Q: What is the target, and where does the binder sit?

A: It is TssD, the tube protein of a type VI secretion system from Flavobacteriaceae. A 93-residue minibinder lies against its strands and nearby loops. Every structure and outcome here is a prediction, with no binding measurements behind it.

Q: The target sequence is: MQQNNIIDRIEIILKRDENSIKKFELSQLDYNFSTSHNYGKDAEKTTEVYLSGSINSKIDEFLLNWVANQEGEWAGSIQVFFKHQDKPELSLNFQNSSVTSFNQSFMENNPYSQQGVYFSASLRGVELNNVPIN

The starting binder is: SNPSLYGAKYLSLFPVNDGFYFFNEDGDPLFAIPKDPDVDKDKQWDLLMKAVKAFRKSKSVEEFIKALEEIAKKEKGKLKEIIEELIEQVKAQ

Folding the sequences together gives this model.
């Protein structure tokens, strides 16, 4: 039966350290790989991985510490689940993340439910579906 | 539903490189099971999903533990050890 896969949810886990881990939902996810020639190193390419997205969860202290680049590993995993599937279709794992931009919008008398929280982050130690990227 | 069980009605299971994490509906971590290098990841996932389903059906911690013990009785070797570790974490709460 042909059916276009419909995304059920996008989830991110952030691990600040061994005792501090939390899961959030994203309403939007974009990632970009940018590969450049290795300057000053033997034969290695460097691949920069950038992530941006919209947070679909209430902003709490844990998330604000991530956004503020407070001390931590900020390792994590992003998983995309299709409807009717228990296992993730896409898994993006990273050993470190650093938020590079954060935007939150408030509008008086706006009935939209979205909180308008957008972020961008630089990722290191990335694997996409178990394929090392950088 | 079971609102008194660790402050959660549902568990969600999230596989990462170092193991499997269980979260409540607010995204707070409740349990974590290390990835066993000798067990296929899909088999470990399927086992732990039985625990997720058992959680949804349980009305008390005692009922949840009994359901996990029944899952453990049907398993052998490393899979049995994995579910027994989860039982110990549940009891430690």
């Amino acid at each position: 039966m042909q059916q276009n896969n419909i995304i059920d949810r996008i989830e991110i886990i952030l691990k600040r350290d061994e005792n501090s881990i939390k899961k959030f939902e994203l309403s939007q996810l974009d990632y970009n790989f940018s590969t450049s020639h290795n300057y000053g190193k033997d034969a290695e390419k460097t691949t920069e991985v950038y992530l941006s997205g919209s947070i679909n969860s209430k902003i709490d202290e844990f998330l604000l510490n991530w956004v503020a680049n407070q001390e931590g590993e900020w390792a994590g995993s992003i998983q995309v689940f299709f409807k009717h599937q228990d296992k993730p279709e896409l898994s993006l794992n990273f050993q470190n993340s650093s938020v590079t931009s954060f935007n939150q919008s408030f509008m008086e008398n706006n009935p939209y439910s979205q909180q308008g929280v957008y972020f961008s982050a630089s990722l290191r130690g990335v694997e996409l579906n178990n394929v090392p990227i950088n | 539903s079971n609102p008194s069980l660790y402050g959660a009605k549902y568990l969600s299971l999230f596989p990462v490189n170092d193991g499997f994490y269980f979260f409540n509906e607010d995204g707070d971590p409740l349990f974590a099971i290390p990835k066993d290098p000798d067990v296929d990841k899909d088999k470990q996932w399927d086992l732990l999903m039985k625990a997720v389903k058992a959680f949804r059906k349980s009305k008390s911690v005692e009922e949840f533990i009994k359901a996990l013990e029944e899952i453990a009785k049907k398993e052998k070797g490393k899979l049995k050890e994995i579910i027994e570790e989860l039982i110990e974490q549940v009891k430690a709460q």

How do they meet?

A: On the binder's first strand, S12 hydrogen-bonds to target K23 and F14 covers a patch around target I13. Y21 and F23 on the second strand, with loop residue P29, surround target I21. W45 and D46 on the first helix meet target K87.

Q: What happens with V16T, N17R and E85K in the binder?

A: V16 grazes target I13, while loop residue N17 and third-helix E85 have no lasting contacts. The candidate ranks about level with the start, which remains the working design. T16 rests on target I13 and S77. R17 meets target N93, hydrogen-bonds to the G125 backbone and forms a salt bridge with E127, yet these additions bring no evident gain.

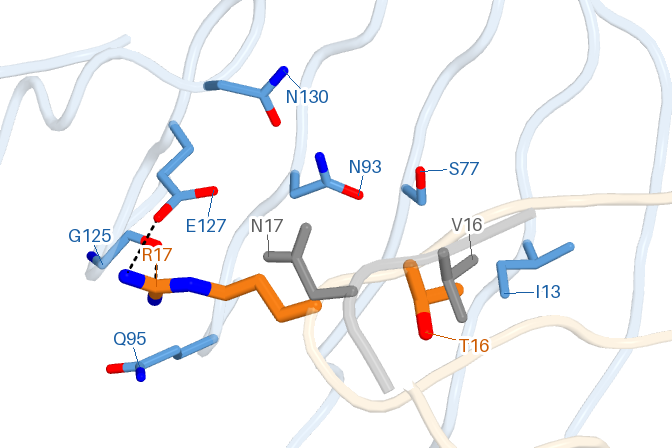
N17R and V16T near target I13, S77, N93 and E127, with old side chains gray, new ones orange and target residues blue. Throughout, dashed lines are the polar contacts of just the one model drawn; a bond that most other predictions lack is treated as absent in the text.

Q: And F14K, P15H and G27Q?

A: F14 covers target E11, I13, K23, S77 and Q79, P15 brushes target Q79, and loop residue G27 shares a backbone hydrogen bond with target K23. This ranks worse, with no reliable placement. Lysine may be repelled by target K23, or the loop may need glycine's flexibility.

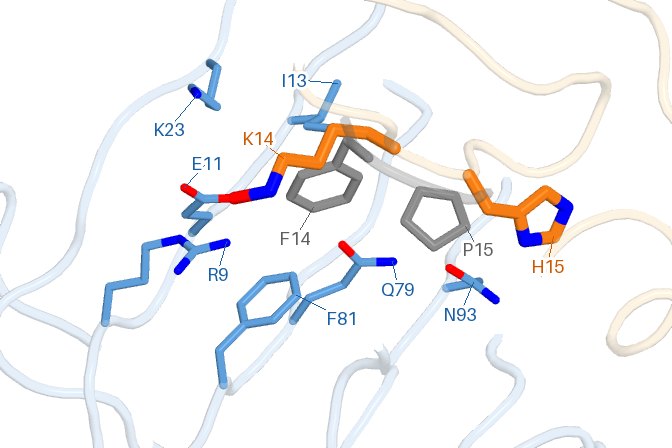
F14K and P15H beside target E11, I13, K23 and Q79.

Q: What about F14V, P15L and D28E?

A: Besides those two strand positions, this changes D28, the loop's salt-bridge partner for target K22. The ranking hardly moves. V14 keeps only target I13, L15 skims target N93, E28 preserves the bridge, and V16 gains target G76. The ring at 14 seems dispensable.

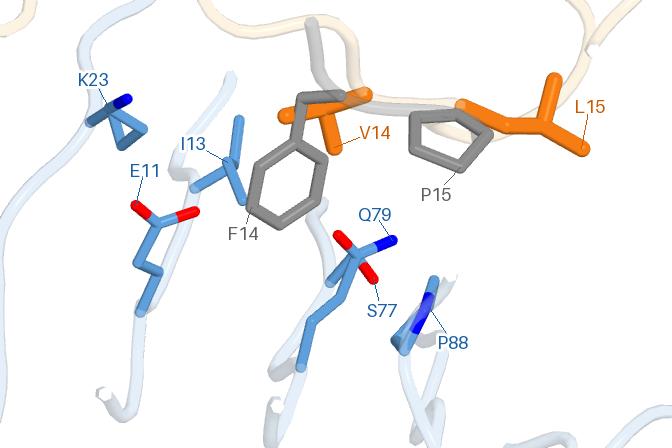
F14V and P15L near target I13, S77 and Q79.

Q: How do S12Q, V16N and D42Q fare?

A: S12 bonds to target K23, V16 grazes target I13, and first-helix D42 has no steady partner. The candidate ranks lower, and its pose is uncertain. Glutamine may be too long to reproduce serine's hydrogen bond.

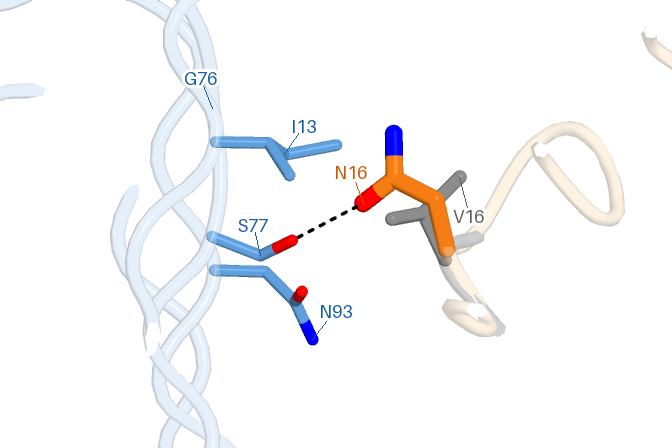
V16N beside target I13, G76 and S77.

Q: Y21I, D42Y and M49N?

A: Y21 leans on target I21, D42 is free, and first-helix M49 just reaches target D86. The rank is similar, so nothing is kept. With no dependable pose, this is weak evidence of tolerance.

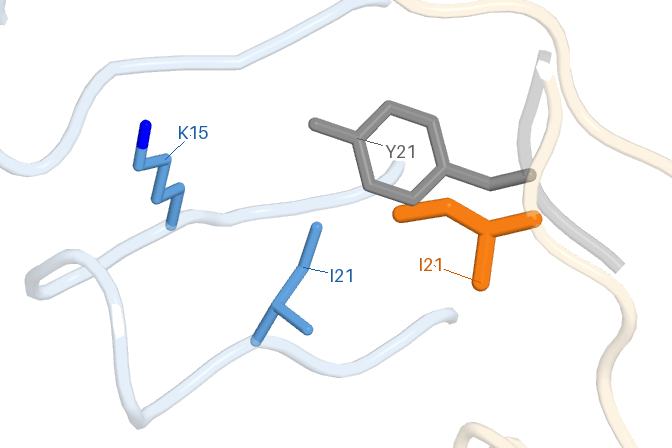
Y21I beside target K15 and I21.

Q: What comes of S12T, D18P and F23L?

A: S12 bonds to target K23, loop residue D18 brushes target K15, and F23 spans target I13, I21, K22 and K23. The set is predicted to be harmful. Its contacts are unresolved, but leucine may cover less of that patch, and proline may strain the loop.

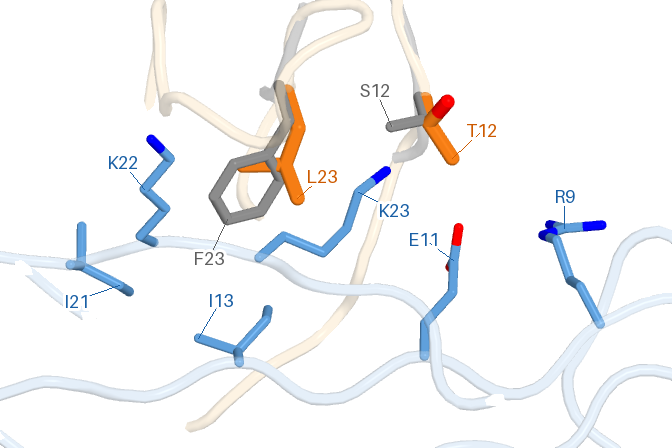
F23L and S12T, laid onto the earlier pose, near target I13, I21, K22 and K23.

Q: And F14Y, G27N and W45K?

A: F14 covers the target I13 patch, G27 pairs with the backbone of target K23, and W45 lies against target K87. This ranks worse, without a clear pose. One possible cost is a new positive charge next to target K87.

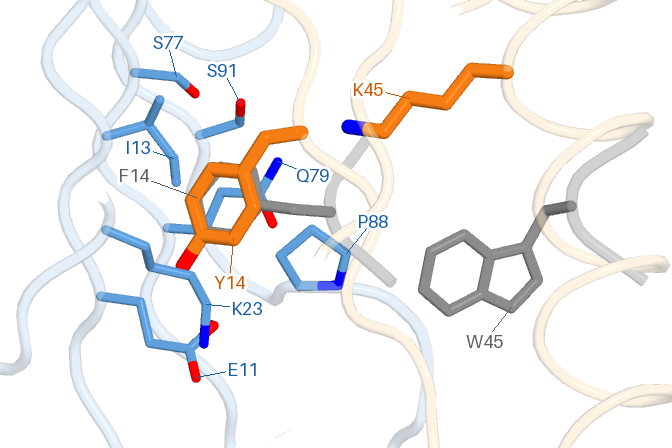
F14Y and W45K with target I13, Q79 and P88.

Q: What do F14L, V16Q and D26Q do?

A: F14 and, lightly, V16 touch target I13, while loop residue D26 skims target K22 and K23. Together the substitutions are predicted to be harmless, but are not kept. L14 retains the ring's partners except target S77, Q16 meets target G76, and Q26 brushes target K22. P15 gains a backbone hydrogen bond to target S77, perhaps offsetting the lost packing.

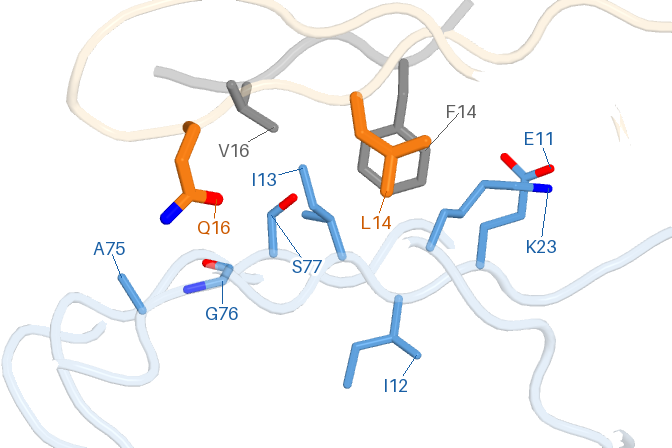
F14L and V16Q near target E11, I13, G76 and S77.

Q: What about F14N alone?

A: The ring touches target I13, but also polar E11, K23, S77 and Q79. This candidate ranks higher and becomes the working design. N14 hydrogen-bonds to target E11 and Q79 while still touching I13, and the P15 backbone bonds to target S77. A small amide probably suits these polar surroundings better than a bulky ring.

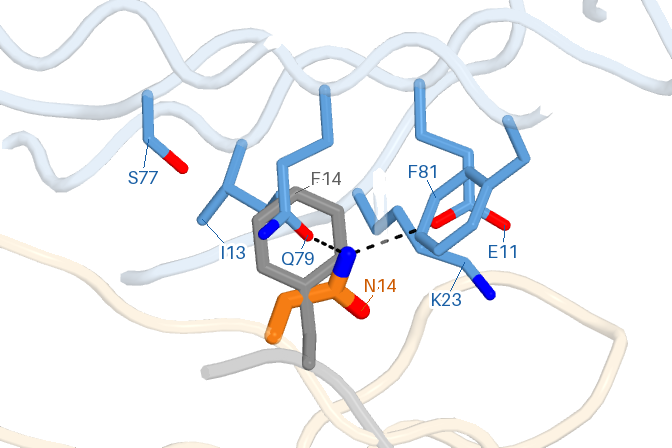
F14N among target E11, I13, S77 and Q79.

Q: And F23T on that background?

A: F23 lies across target I13, I21, K22 and K23. The substitution is expected to reduce affinity sharply, and no convincing pose emerges. Threonine is probably too small and polar to cover the isoleucines and lysine stems.

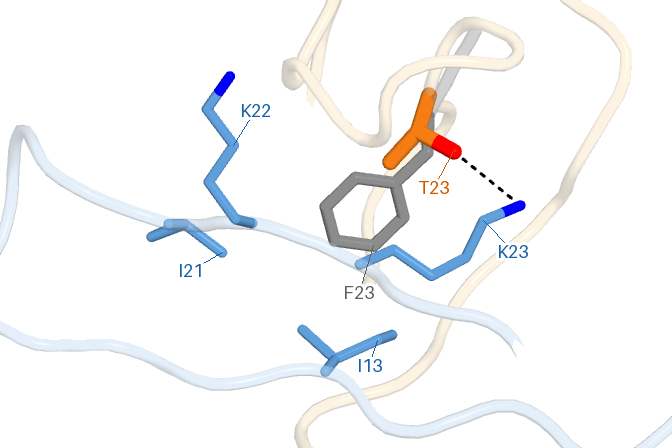
F23T beside target I13, I21, K22 and K23.

Q: S12P, V16K and G27N?

A: S12 and G27 both bond to target K23, and V16 now rests on target I13 and G76. The candidate ranks far lower and cannot be placed reliably. Proline removes serine's hydroxyl and may distort the strand, though any of the three could contribute.

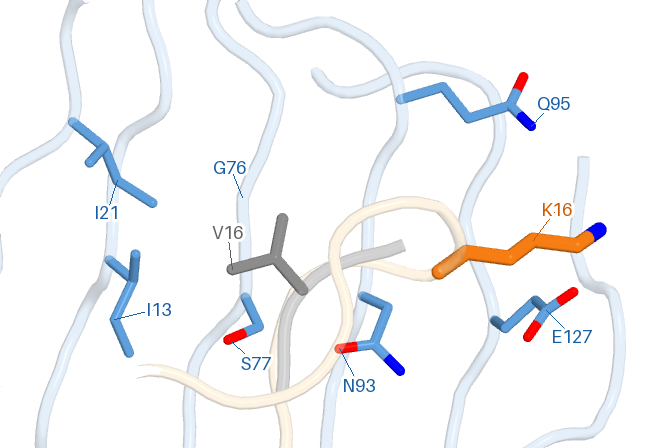
V16K, laid onto the earlier pose, near target I13, G76 and S77.

Q: What does P15T do?

A: P15 touches target Q79 and bonds through its backbone to target S77. The rank is essentially unchanged, so proline stays. T15 keeps the bond but loses the packing, while V16 gains target K15. The backbone may matter more here than the ring.

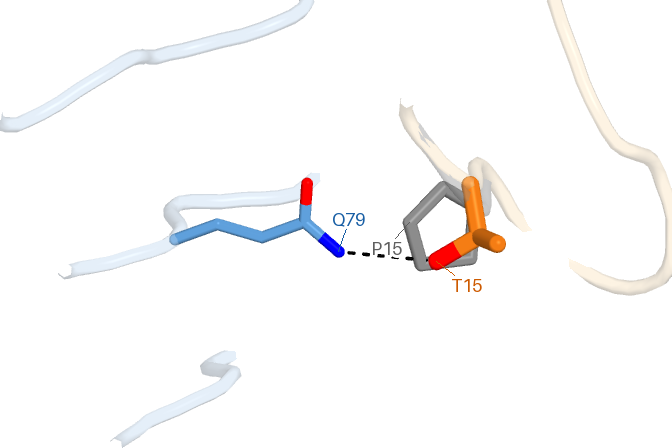
P15T next to target Q79.

Q: And D18Y?

A: D18 now forms a salt bridge with target K15, although it is near the like charge of target E18. Tyrosine ranks worse, with an uncertain pose. Losing the bridge presumably outweighs any relief from repulsion.

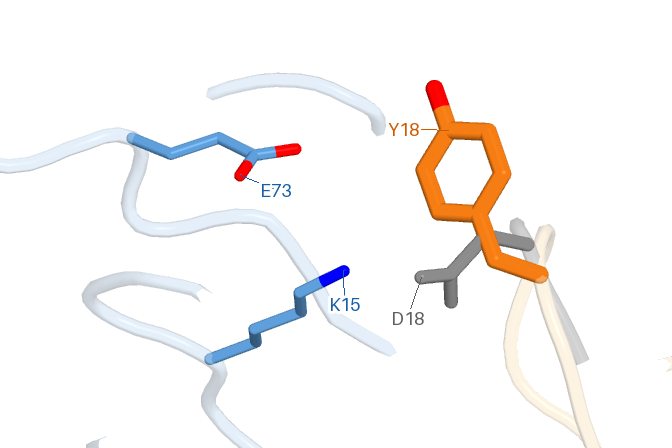
D18Y near target K15 and E73.

Q: How about Y6Q, N14L and K41P?

A: Loop residue Y6 has no stable contact, N14 bonds to target E11 and Q79, and K41 grazes target N130. This ranks much worse, leaving the contacts unclear. Leucine cannot make the amide's hydrogen bonds, and proline may disturb the first helix.

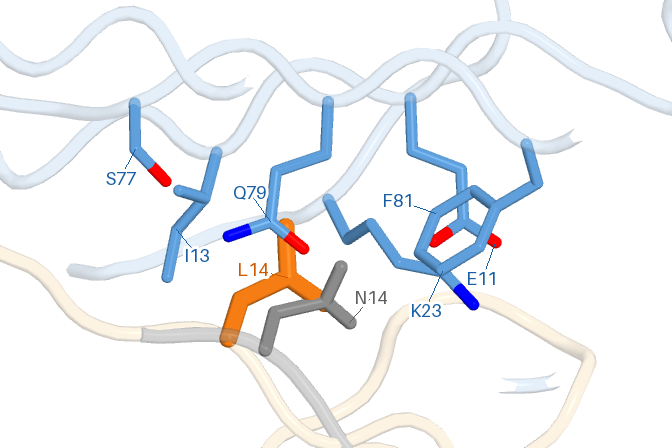
N14L among target E11, I13 and Q79.

Q: P15D, D18P and Y21S?

A: P15 meets target S77 and Q79, and D18 pairs with target K15. Y21 now hydrogen-bonds to that lysine while resting on target I21. The combination is predicted to be harmful. No pose is trustworthy, but removing both partners of target K15 is a plausible cause.

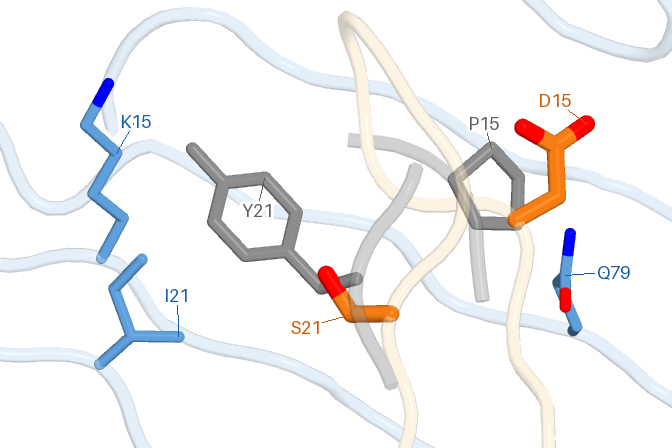
P15D and Y21S with target K15, I21 and Q79.

Q: What about P15S, V16L and N17F?

A: P15 meets target S77 and Q79, V16 rests on target I13 and G76, and N17 only skims target A75, G76 and N93 to Q95. This is expected to enhance affinity greatly, and all three enter the working design. S15 keeps the backbone bond and adds a hydrogen bond to target Q79. L16 extends to target K15 and S77, F17 lies across target N93, F94, Q95 and E127, and D42 now touches target K87. The larger nonpolar side chains probably bury surface that was loosely covered, though the credit is shared.

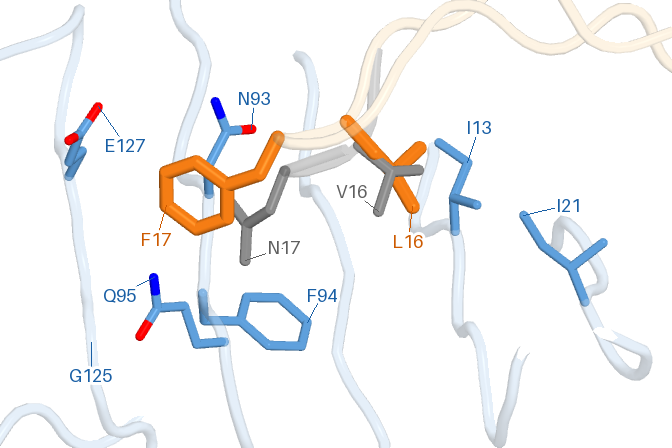
V16L and N17F near target I13, N93, F94, Q95 and E127.

Q: And L16I, F17N and Q44E?

A: L16 covers target I13, K15, G76 and S77, F17 covers the target F94 patch, and first-helix Q44 has no steady partner. The candidate ranks lower. I16 keeps leucine's partners and E44 stays free, but N17 merely grazes target N93 and E127, which points to the lost ring.

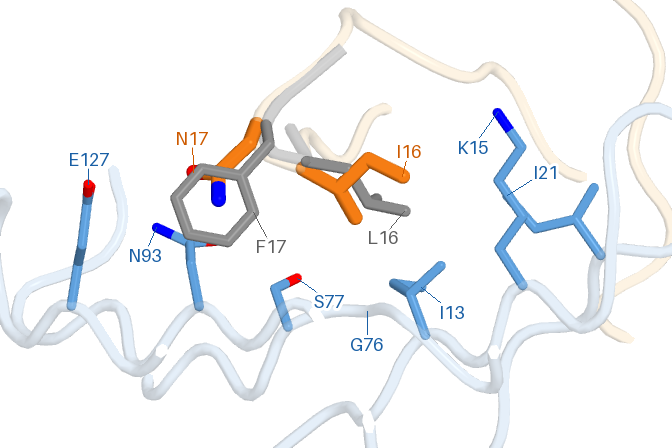
L16I and F17N near target I13, K15, N93 and E127.

Q: What follows from F17R, F23I and W45N?

A: F17 covers the target F94 patch, F23 the target I21 patch, and W45 now target F81, D86, K87 and P88. This ranks far worse, with no settled pose. Removing three aromatic rings probably strips away too much packing.

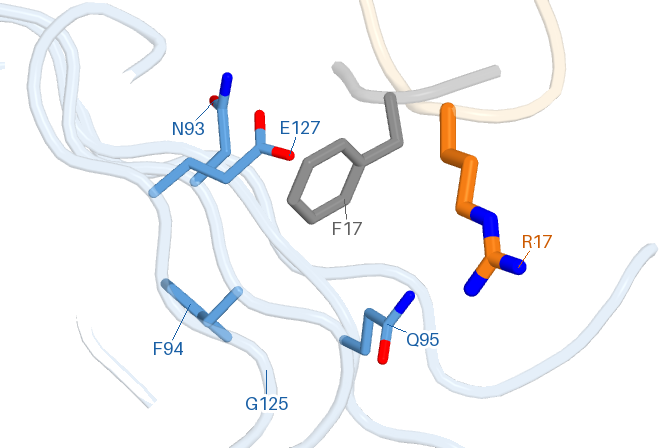
F17R beside target N93, F94, Q95 and E127.

Q: And N14G, D28E and P29V?

A: N14 bonds to target E11 and Q79, D28 pairs with target K22, and P29 touches target I21. The candidate ranks better and becomes the working design. G14 only brushes target I13 and Q79, E28 loses the salt bridge, and V29 keeps target I21. W45 trades packing against target D86 for a hydrogen bond to its backbone, and Y21 loses its bond to target K15. These contacts do not readily explain the gain.

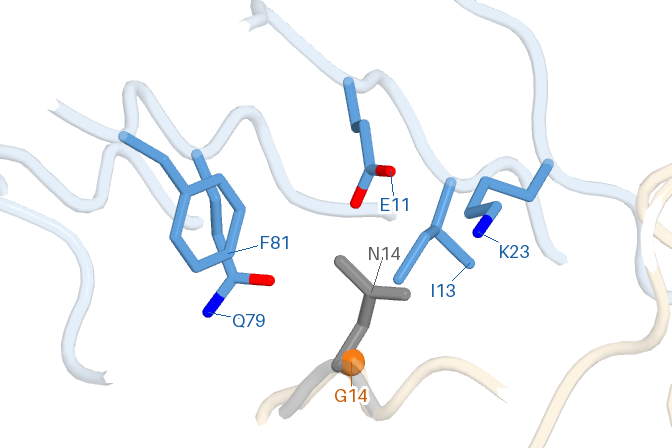
N14G near target E11, I13 and Q79.

Q: Which design ranks highest overall?

A: That one, far above the start, with a confidently predicted interface. It carries F14G, P15S, V16L, N17F, D28E and P29V.

Its sequence is: SNPSLYGAKYLSLGSLFDGFYFFNEDGEVLFAIPKDPDVDKDKQWDLLMKAVKAFRKSKSVEEFIKALEEIAKKEKGKLKEIIEELIEQVKAQ

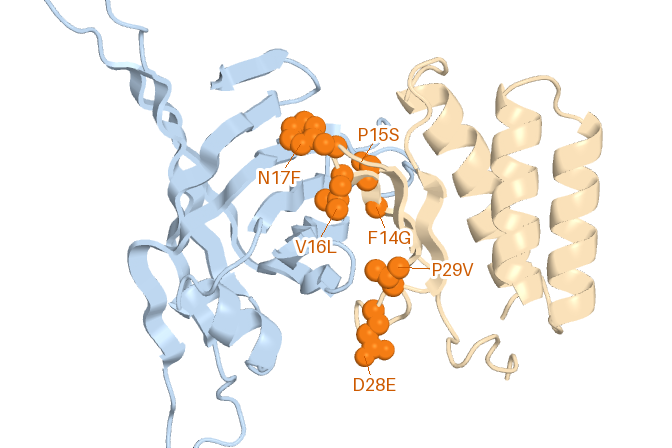
The final complex, with the target pale blue, the binder pale orange and side chains that differ from the start as orange spheres.

Q: So what does this target want from a binder?

A: The predictions favor broad nonpolar cover of its strands: F23 over target I13 and I21, flanked by Y21 and V29, leucine at 16, and an aromatic ring at 17 over target N93 to Q95. W45 covers the target loop around K87. Of these, only F23 is supported by a single substitution.

Around that packing they favor polar partners: S12 and the G27 backbone for target K23, S15 for target S77 and Q79, and D18 for target K15. In the model, D46 and K53 add salt bridges to target K87 and D86, respectively. Position 14 does best with asparagine or, alongside other changes, glycine, and the salt bridge from 28 appears optional.

They argue against shrinking F23 or removing the charge at 18. Replacing S12, G27 or W45 also looks risky, although that evidence comes only from combined substitutions.